Student: The site on our target, the SirA protein from Pasteurellaceae, features an arginine on its first strand, ringed by antibody side chains.

The target sequence: MQYRLDLTGYICPLPLLMARQVLDKLEKGAILTLFLNHTSAVTDFVSLCEQQGYQLISTENSADKFILTIKK

The starting antibody Fv: VH: QVQLQQSGAEVKKPGESLKISCKGSGYTFTDHDIGWVRQMPGKGLEWMGIIDPRHDYIRYSPSFQGQVTISADKSISTAYMQWSSLKASDTAMYYCARVGTEFLSPDRWYKLSGYDIWGQGTMVTVSS VL: DIQMTQSPSTLSASVGDRVTITCRASQSIYSKLAWYQQKPGKAPKLLIYQASKLQSGVPSRFSGSESGTEFTLTISSLQPDDFATYYCQQGYIYPYTFGQGTKLEIK

Predicted structure:
Amino acid sequence: MQYRLDLTGYICPLPLLMARQVLDKLEKGAILTLFLNHTSAVTDFVSLCEQQGYQLISTENSADKFILTIKK
Amino acid sequence: QVQLQQSGAEVKKPGESLKISCKGSGYTFTDHDIGWVRQMPGKGLEWMGIIDPRHDYIRYSPSFQGQVTISADKSISTAYMQWSSLKASDTAMYYCARVGTEFLSPDRWYKLSGYDIWGQGTMVTVSS
Amino acid sequence: DIQMTQSPSTLSASVGDRVTITCRASQSIYSKLAWYQQKPGKAPKLLIYQASKLQSGVPSRFSGSESGTEFTLTISSLQPDDFATYYCQQGYIYPYTFGQGTKLEIK
Repeated sequence: MQYRLDLTGYICPLPLLMARQVLDKLEKGAILTLFLNHTSAVTDFVSLCEQQGYQLISTENSADKFILTIKK
Repeated sequence: QVQLQQSGAEVKKPGESLKISCKGSGYTFTDHDIGWVRQMPGKGLEWMGIIDPRHDYIRYSPSFQGQVTISADKSISTAYMQWSSLKASDTAMYYCARVGTEFLSPDRWYKLSGYDIWGQGTMVTVSS
Repeated sequence: DIQMTQSPSTLSASVGDRVTITCRASQSIYSKLAWYQQKPGKAPKLLIYQASKLQSGVPSRFSGSESGTEFTLTISSLQPDDFATYYCQQGYIYPYTFGQGTKLEIK
């Protein structure tokens, strides 16, 4: 399944906690695209993926957001 | 009444540029991705790419990467496809289509579904 | 890239027949499959999404099912309005891909 989670309205540490909660609920093989503002540290999400065995498919950095794609 | 209205048919020569449009109405434009689909005369459907107009997040099919530009202007609820230099092989019908969105929480967490609304198509003919 | 293989390419049937169209994915797509109907000169119309969910406004004679990487569109009792070309599409991983289509013709 393709899912989107827009966390651009939240600041650290809420985005990481909310992303963890959503990923816990998703089925195996789900694709989640996260939209984050620049107050989030992308490295925290890299660590989350490593710890949980998720695949970080891509990261993008634009002027006003980070966009991360994760496969559970 | 949810609809996508595409710009009119185009007759062009090889090497010319073209920008076609897809205007959404009757729904919140930024709540839905817009996809683009090519259908060559007598052929099947080909996925070209998609844009999330809220986040300006774009993905292309490898077959079309570098050959077209997808964009959107959310202030006028319009998505675009643009060629810098048309080829005769670009002769086709071009559809835009809206991705269905199922919100799992208000305005934050959502699931993408199929292309639930389609534009009427823009016929592009490229010949010398 | 995920290939979607439709069969048959053409299907002849009579009004009232039960027809099935099959689409096979080259890898697991976790139910992320849609079925579209297209009539000549018209835009495609969504029939089924998420492999088996009926789109609003689509007659209940249409249904979808899945088994592993094989997906089936069934029309339980064919109506005159159902003669068209049908496409499956996977929406799991970019690039999204369509099957080559199945043309359903009057016998």

How does that arginine sit?

Tutor: Arg4 forms salt bridges with HC Asp33 and HC Asp52 and a hydrogen bond with LC Tyr94, while the third HC loop pairs with its strand, backbone to backbone. Binder residues carry HC or LC, for heavy or light chain, numbered sequentially along each; unlabelled residues are the target's. The complexes are modelled, so every structure and outcome is a prediction rather than a measurement.

Student: Does HC L112F make the association less stable?

Tutor: Yes, it is predicted to be far less stable. HC Leu112 makes a backbone hydrogen bond with Gln2 and rests against Gln2 and Arg4. The mutant has no reliable modelled pose, so I can only guess that the ring is too bulky there.

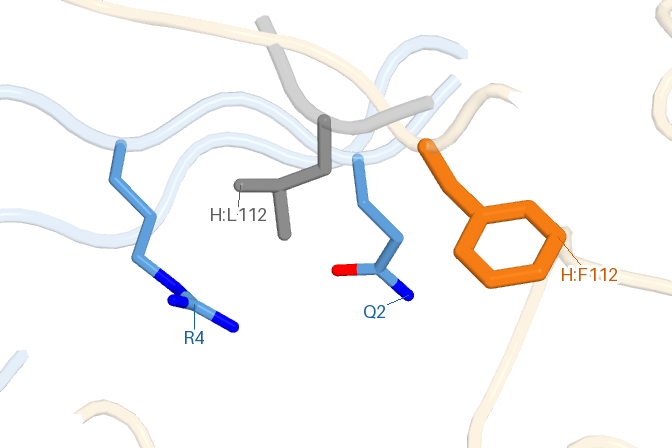
HC L112F near Gln2 and Arg4, with the old side chain gray, the new one orange and target residues blue. Only one of the repeated predictions is pictured each time, with dashes for its possible hydrogen bonds; some don't hold up in repeat predictions, and the text doesn't count them.

Student: Could HC D33E with LC K32H boost binding?

Tutor: Yes, the models expect a boost. HC Glu33 keeps the salt bridge to Arg4, though HC Asp52 loses its own. LC His32 still touches Met1 and Gln2, adds Ile31, and hydrogen-bonds to the Gly29 backbone. Either change could be responsible, and both enter the working design.

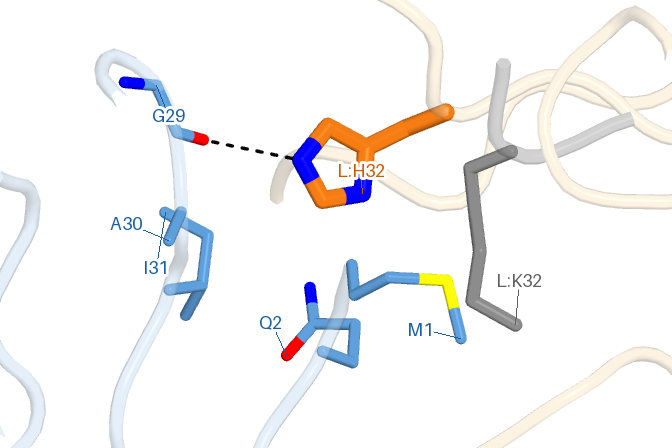
LC K32H with Met1, Gln2, Gly29 and Ile31.

Student: Would you expect HC R108H with LC G91I to loosen the hold?

Tutor: Yes, the predicted hold loosens. Both positions keep their backbone bonds, HC His108 to Asp6 and LC Ile91 to Gln2, and the histidine even gains packing and a hydrogen bond with Tyr10. These contacts don't explain the decline. We keep neither change.

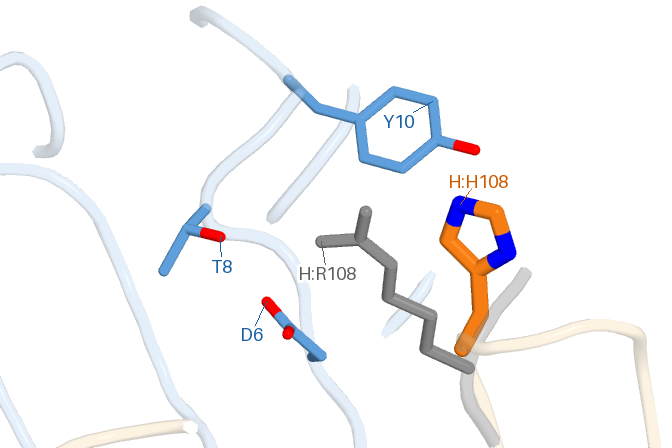
HC R108H with Asp6, Thr8 and Tyr10.

Student: How's binding affected by HC R108F?

Tutor: It isn't, really, as modelled. Either residue makes just a backbone bond to Asp6, which suggests the side chain matters little in this arrangement. HC Arg108 stays.

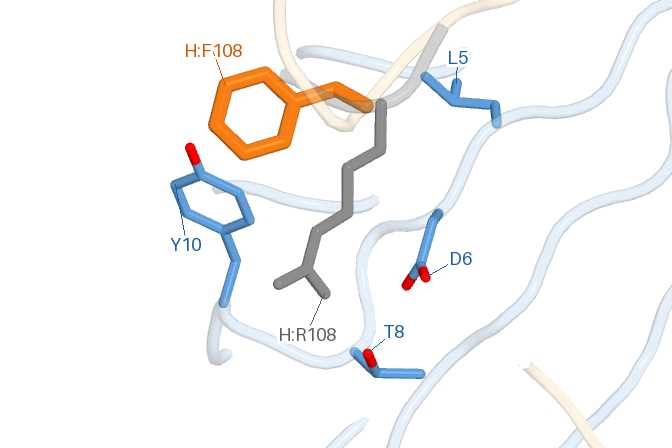
HC R108F with Leu5, Asp6 and Tyr10.

Student: Does HC R108H with HC L112S destabilize the complex?

Tutor: Yes, severely, in the prediction. The histidine again reaches Tyr10. HC Ser112 keeps the backbone bond to Gln2 but loses the leucine's packing against Gln2 and Arg4. Serine may be too small, although the pairing prevents firm blame. Both are dropped.

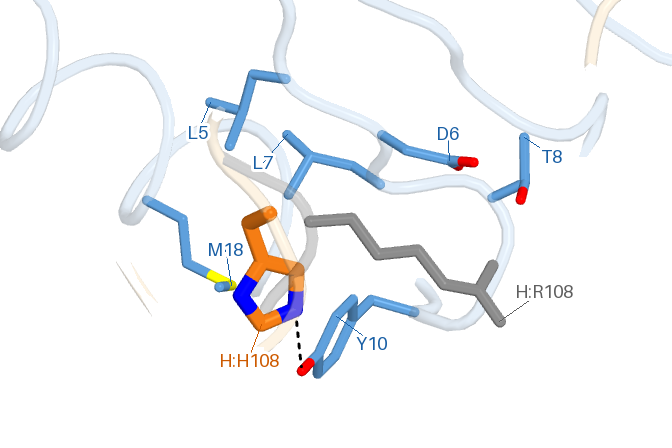
HC R108H with Leu5, Asp6, Tyr10 and Met18.

Student: Could HC Y110R strengthen binding?

Tutor: No, it likely reduces predicted binding greatly. HC Tyr110 lies against Arg4 and pairs with its backbone. The arginine moves to Met1 and Tyr3, and the loop slips, taking HC Trp109 off Leu5 and Val22. A positive charge is plausibly a poor substitute for a ring beside Arg4, and the tyrosine remains.

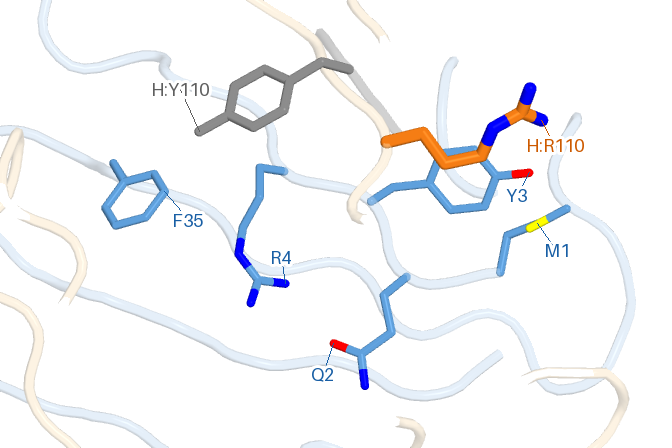
HC Y110R with Met1, Tyr3 and Arg4.

Student: Would you expect HC D107N with HC R108F to loosen the hold?

Tutor: No, the modelled hold tightens, and we keep both. HC Asp107 has no lasting contact, but the asparagine rests on Asp6 and hydrogen-bonds with its backbone. The loop shifts by a residue along the strand: HC Phe108 settles against Tyr3, Leu5 and Val22, while HC Trp109 leaves Leu5 and Val22 to pair with Arg4.

The phenylalanine alone makes no difference, so the gain appears to need the asparagine, by itself or in partnership. Perhaps a neutral amide approaches the acidic Asp6 more easily, letting the ring reach that hydrophobic patch.

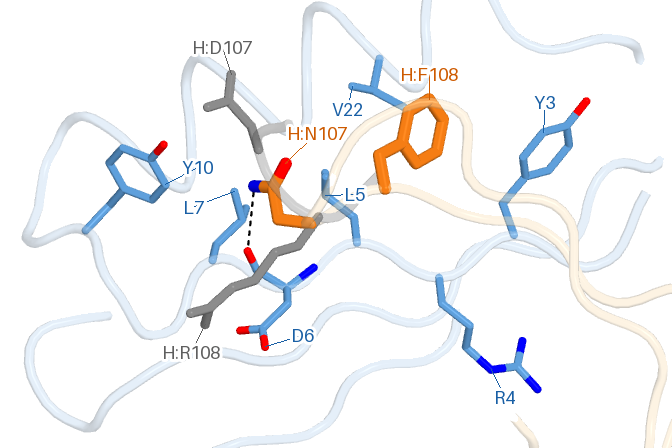
HC D107N and HC R108F with Tyr3, Leu5, Asp6 and Val22.

Student: How's binding affected by HC Y110W with LC H32R?

Tutor: Very negatively, the models say. In the shifted loop, HC Tyr110 lies on Met1 and Tyr3, and tryptophan does likewise. LC Arg32 touches Met1 and Gln2 but lacks the histidine's hydrogen bond to the Met1 backbone. That loss, added charge or extra bulk could each contribute. Neither change stays.

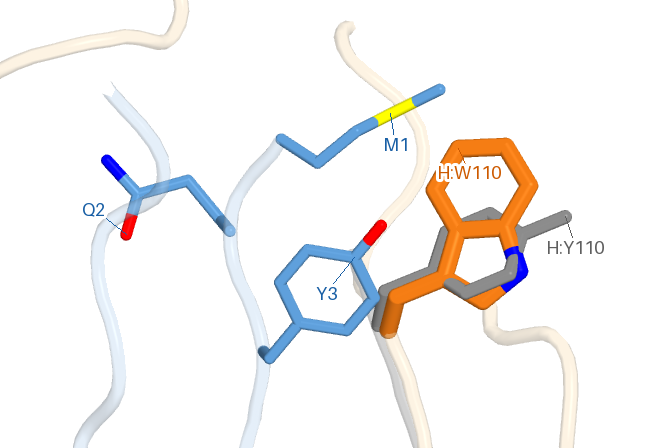
HC Y110W with Met1, Gln2 and Tyr3.

Student: Does HC K111R with LC H32D make the association less stable?

Tutor: Yes, computed stability falls. HC Lys111 pairs with the Gln2 backbone, whereas the arginine lies on Met1 and Tyr3. The loop seems to slide back, with HC Asn107 losing Asp6 and HC Trp109 returning to Leu5 and Val22. LC Asp32 preserves the histidine's contacts, so I suspect the arginine. The pair is set aside.

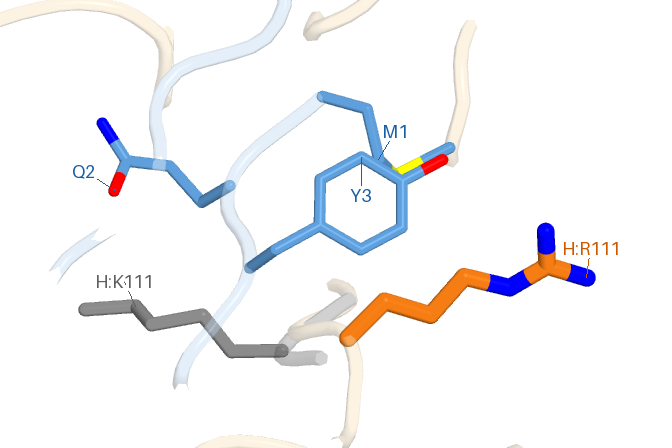
HC K111R with Met1, Gln2 and Tyr3, the old binder overlaid on the new pose.

Student: Could HC K111Q boost binding?

Tutor: Yes, a boost is predicted, and it joins the working design. The lysine puts a positive charge near Arg4. Glutamine keeps the backbone bond to Gln2 and hydrogen-bonds to Arg4, so relief of repulsion is a reasonable inference.

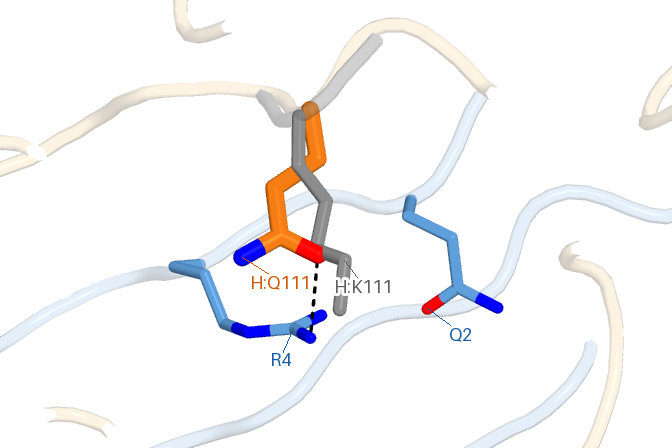
HC K111Q with Gln2 and Arg4.

Student: Would you expect HC Y57E to loosen the hold?

Tutor: Yes, it loosens in the models. HC Tyr57, in the second HC loop, covers Phe35, Glu60 and Ile67, while glutamate reaches only Ile67. It probably sacrifices a broad packing surface and brings negative charge near Glu60. We retain the tyrosine.

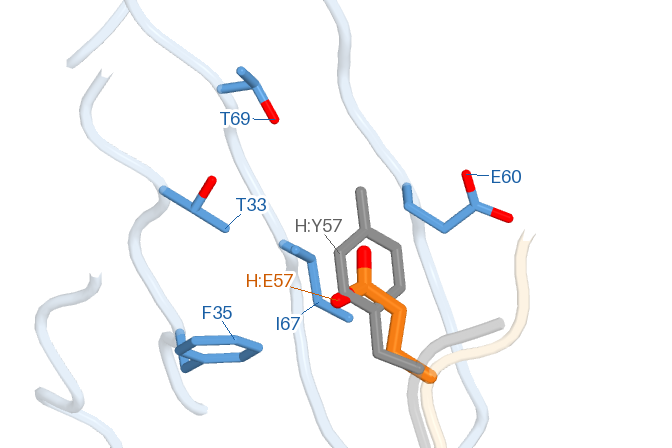
HC Y57E with Phe35, Glu60 and Ile67.

Student: How's binding affected by LC H32D alone?

Tutor: Positively, by prediction, so we adopt it. Aspartate keeps the hydrogen bond to the Met1 backbone but gives up packing on Met1 and Gln2. Elsewhere, LC Ile93 gains Ile31, and HC Gln111 trades its Arg4 bond for packing on Gln2. The contacts offer no clear explanation, though an acid may suit the target's positively charged amino terminus. The result also strengthens the case against HC K111R.

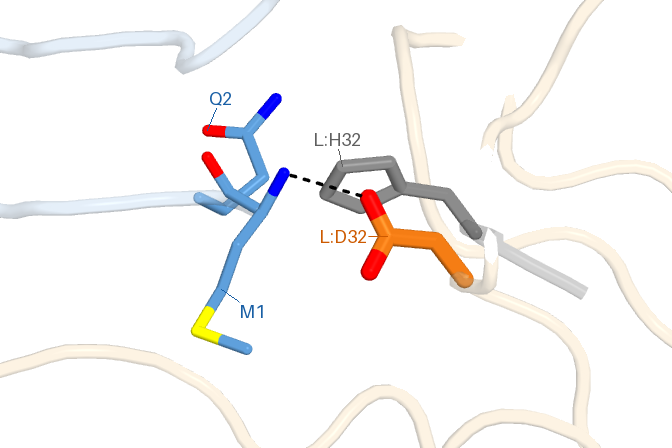
LC H32D with Met1 and Gln2.

Student: Does HC Y110P with LC Y30G destabilize the complex?

Tutor: Yes, the modelled complex is less stable. Proline still touches Met1 and Tyr3, but glycine forfeits the packing of LC Tyr30 against Lys28 and Gly29. That loss may matter, as may proline's constraint on the loop. Both tyrosines stay.

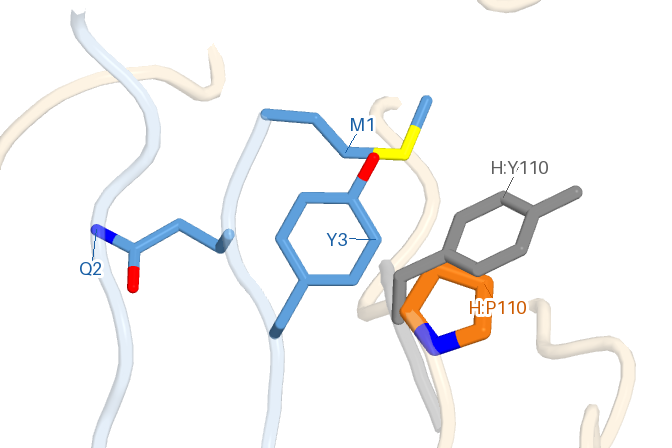
HC Y110P with Met1, Gln2 and Tyr3.

Student: Could HC R59Y with HC F108K improve binding?

Tutor: No, expected binding drops sharply. HC Tyr59 cannot replace the arginine's salt bridge with Glu60. HC Lys108 abandons Tyr3, Leu5 and Val22 for Tyr10, and takes over the Asp6 backbone bond from HC Asn107. A charged side chain presumably suits the hydrophobic patch badly, but either loss could be costly. We discard both.

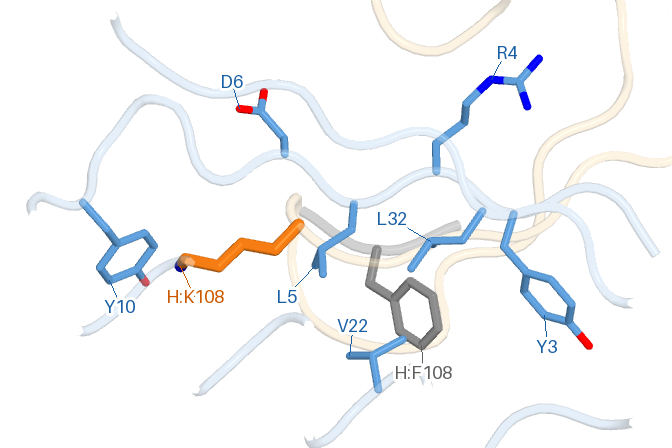
HC F108K with Tyr3, Leu5, Tyr10 and Val22.

Student: Would you expect LC Y92W with LC Y94F to loosen the hold?

Tutor: Yes, the predicted hold weakens, so neither is kept. LC Trp92 retains the hydrogen bonds with Gln2 and Gly29 and stays on Ile31, exchanging Gly29 packing for Lys71. LC Phe94 lacks the hydroxyl that bonds to Arg4 and only grazes it. That seems the likelier cost, though it isn't isolated.

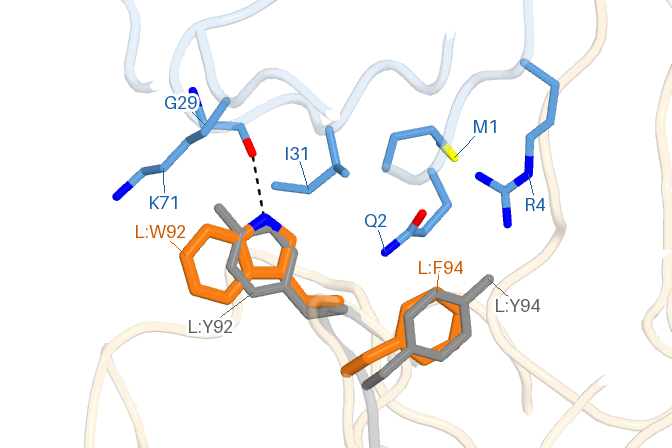
LC Y92W and LC Y94F with Gln2, Arg4, Gly29, Ile31 and Lys71.

Student: Which design comes out best?

Tutor: The one carrying HC D33E, D107N, R108F and K111Q with LC K32D. It is predicted to bind far better than the start, with a confidently modelled interface.

Its sequence: VH: QVQLQQSGAEVKKPGESLKISCKGSGYTFTDHEIGWVRQMPGKGLEWMGIIDPRHDYIRYSPSFQGQVTISADKSISTAYMQWSSLKASDTAMYYCARVGTEFLSPNFWYQLSGYDIWGQGTMVTVSS VL: DIQMTQSPSTLSASVGDRVTITCRASQSIYSDLAWYQQKPGKAPKLLIYQASKLQSGVPSRFSGSESGTEFTLTISSLQPDDFATYYCQQGYIYPYTFGQGTKLEIK

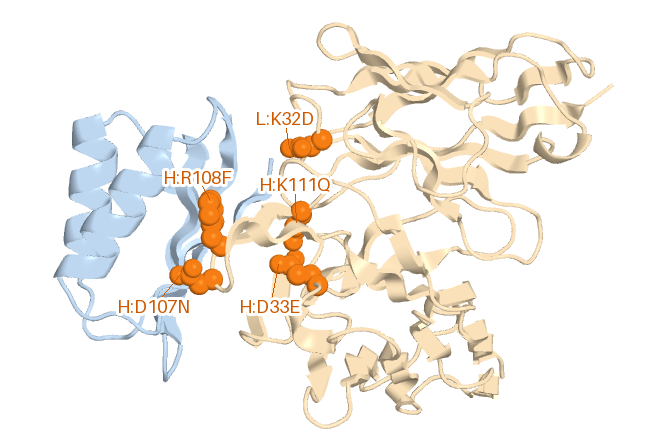
The final complex, with the target pale blue, the binder pale orange and side chains that differ from the start as orange spheres.

Student: So what does this target want from a binder?

Tutor: The predictions favor a loop paired with the first strand, through the backbones of HC Asn107, HC Trp109 and HC Gln111 at Asp6, Arg4 and Gln2. They favor neutral amides at HC 107 and HC 111, with a hydrophobic ring at HC 108 against Tyr3, Leu5 and Val22. Around Arg4, they favor an acid at HC 33 and a hydroxyl at LC 94; near Met1, tyrosine at HC 110 and aspartate at LC 32. On the flanks, the preferred design keeps HC Tyr57 over Phe35 and Ile67, HC Arg59 opposite Glu60, and LC Tyr30 and LC Tyr92 by Gly29.

They argue against positive charge at HC 110 and HC 111, or at HC 108 once it faces the hydrophobic patch, and against an acid at HC 57. Resizing HC Leu112 also looks risky, at least before the loop shifts. Lessons drawn only from paired changes remain the least certain.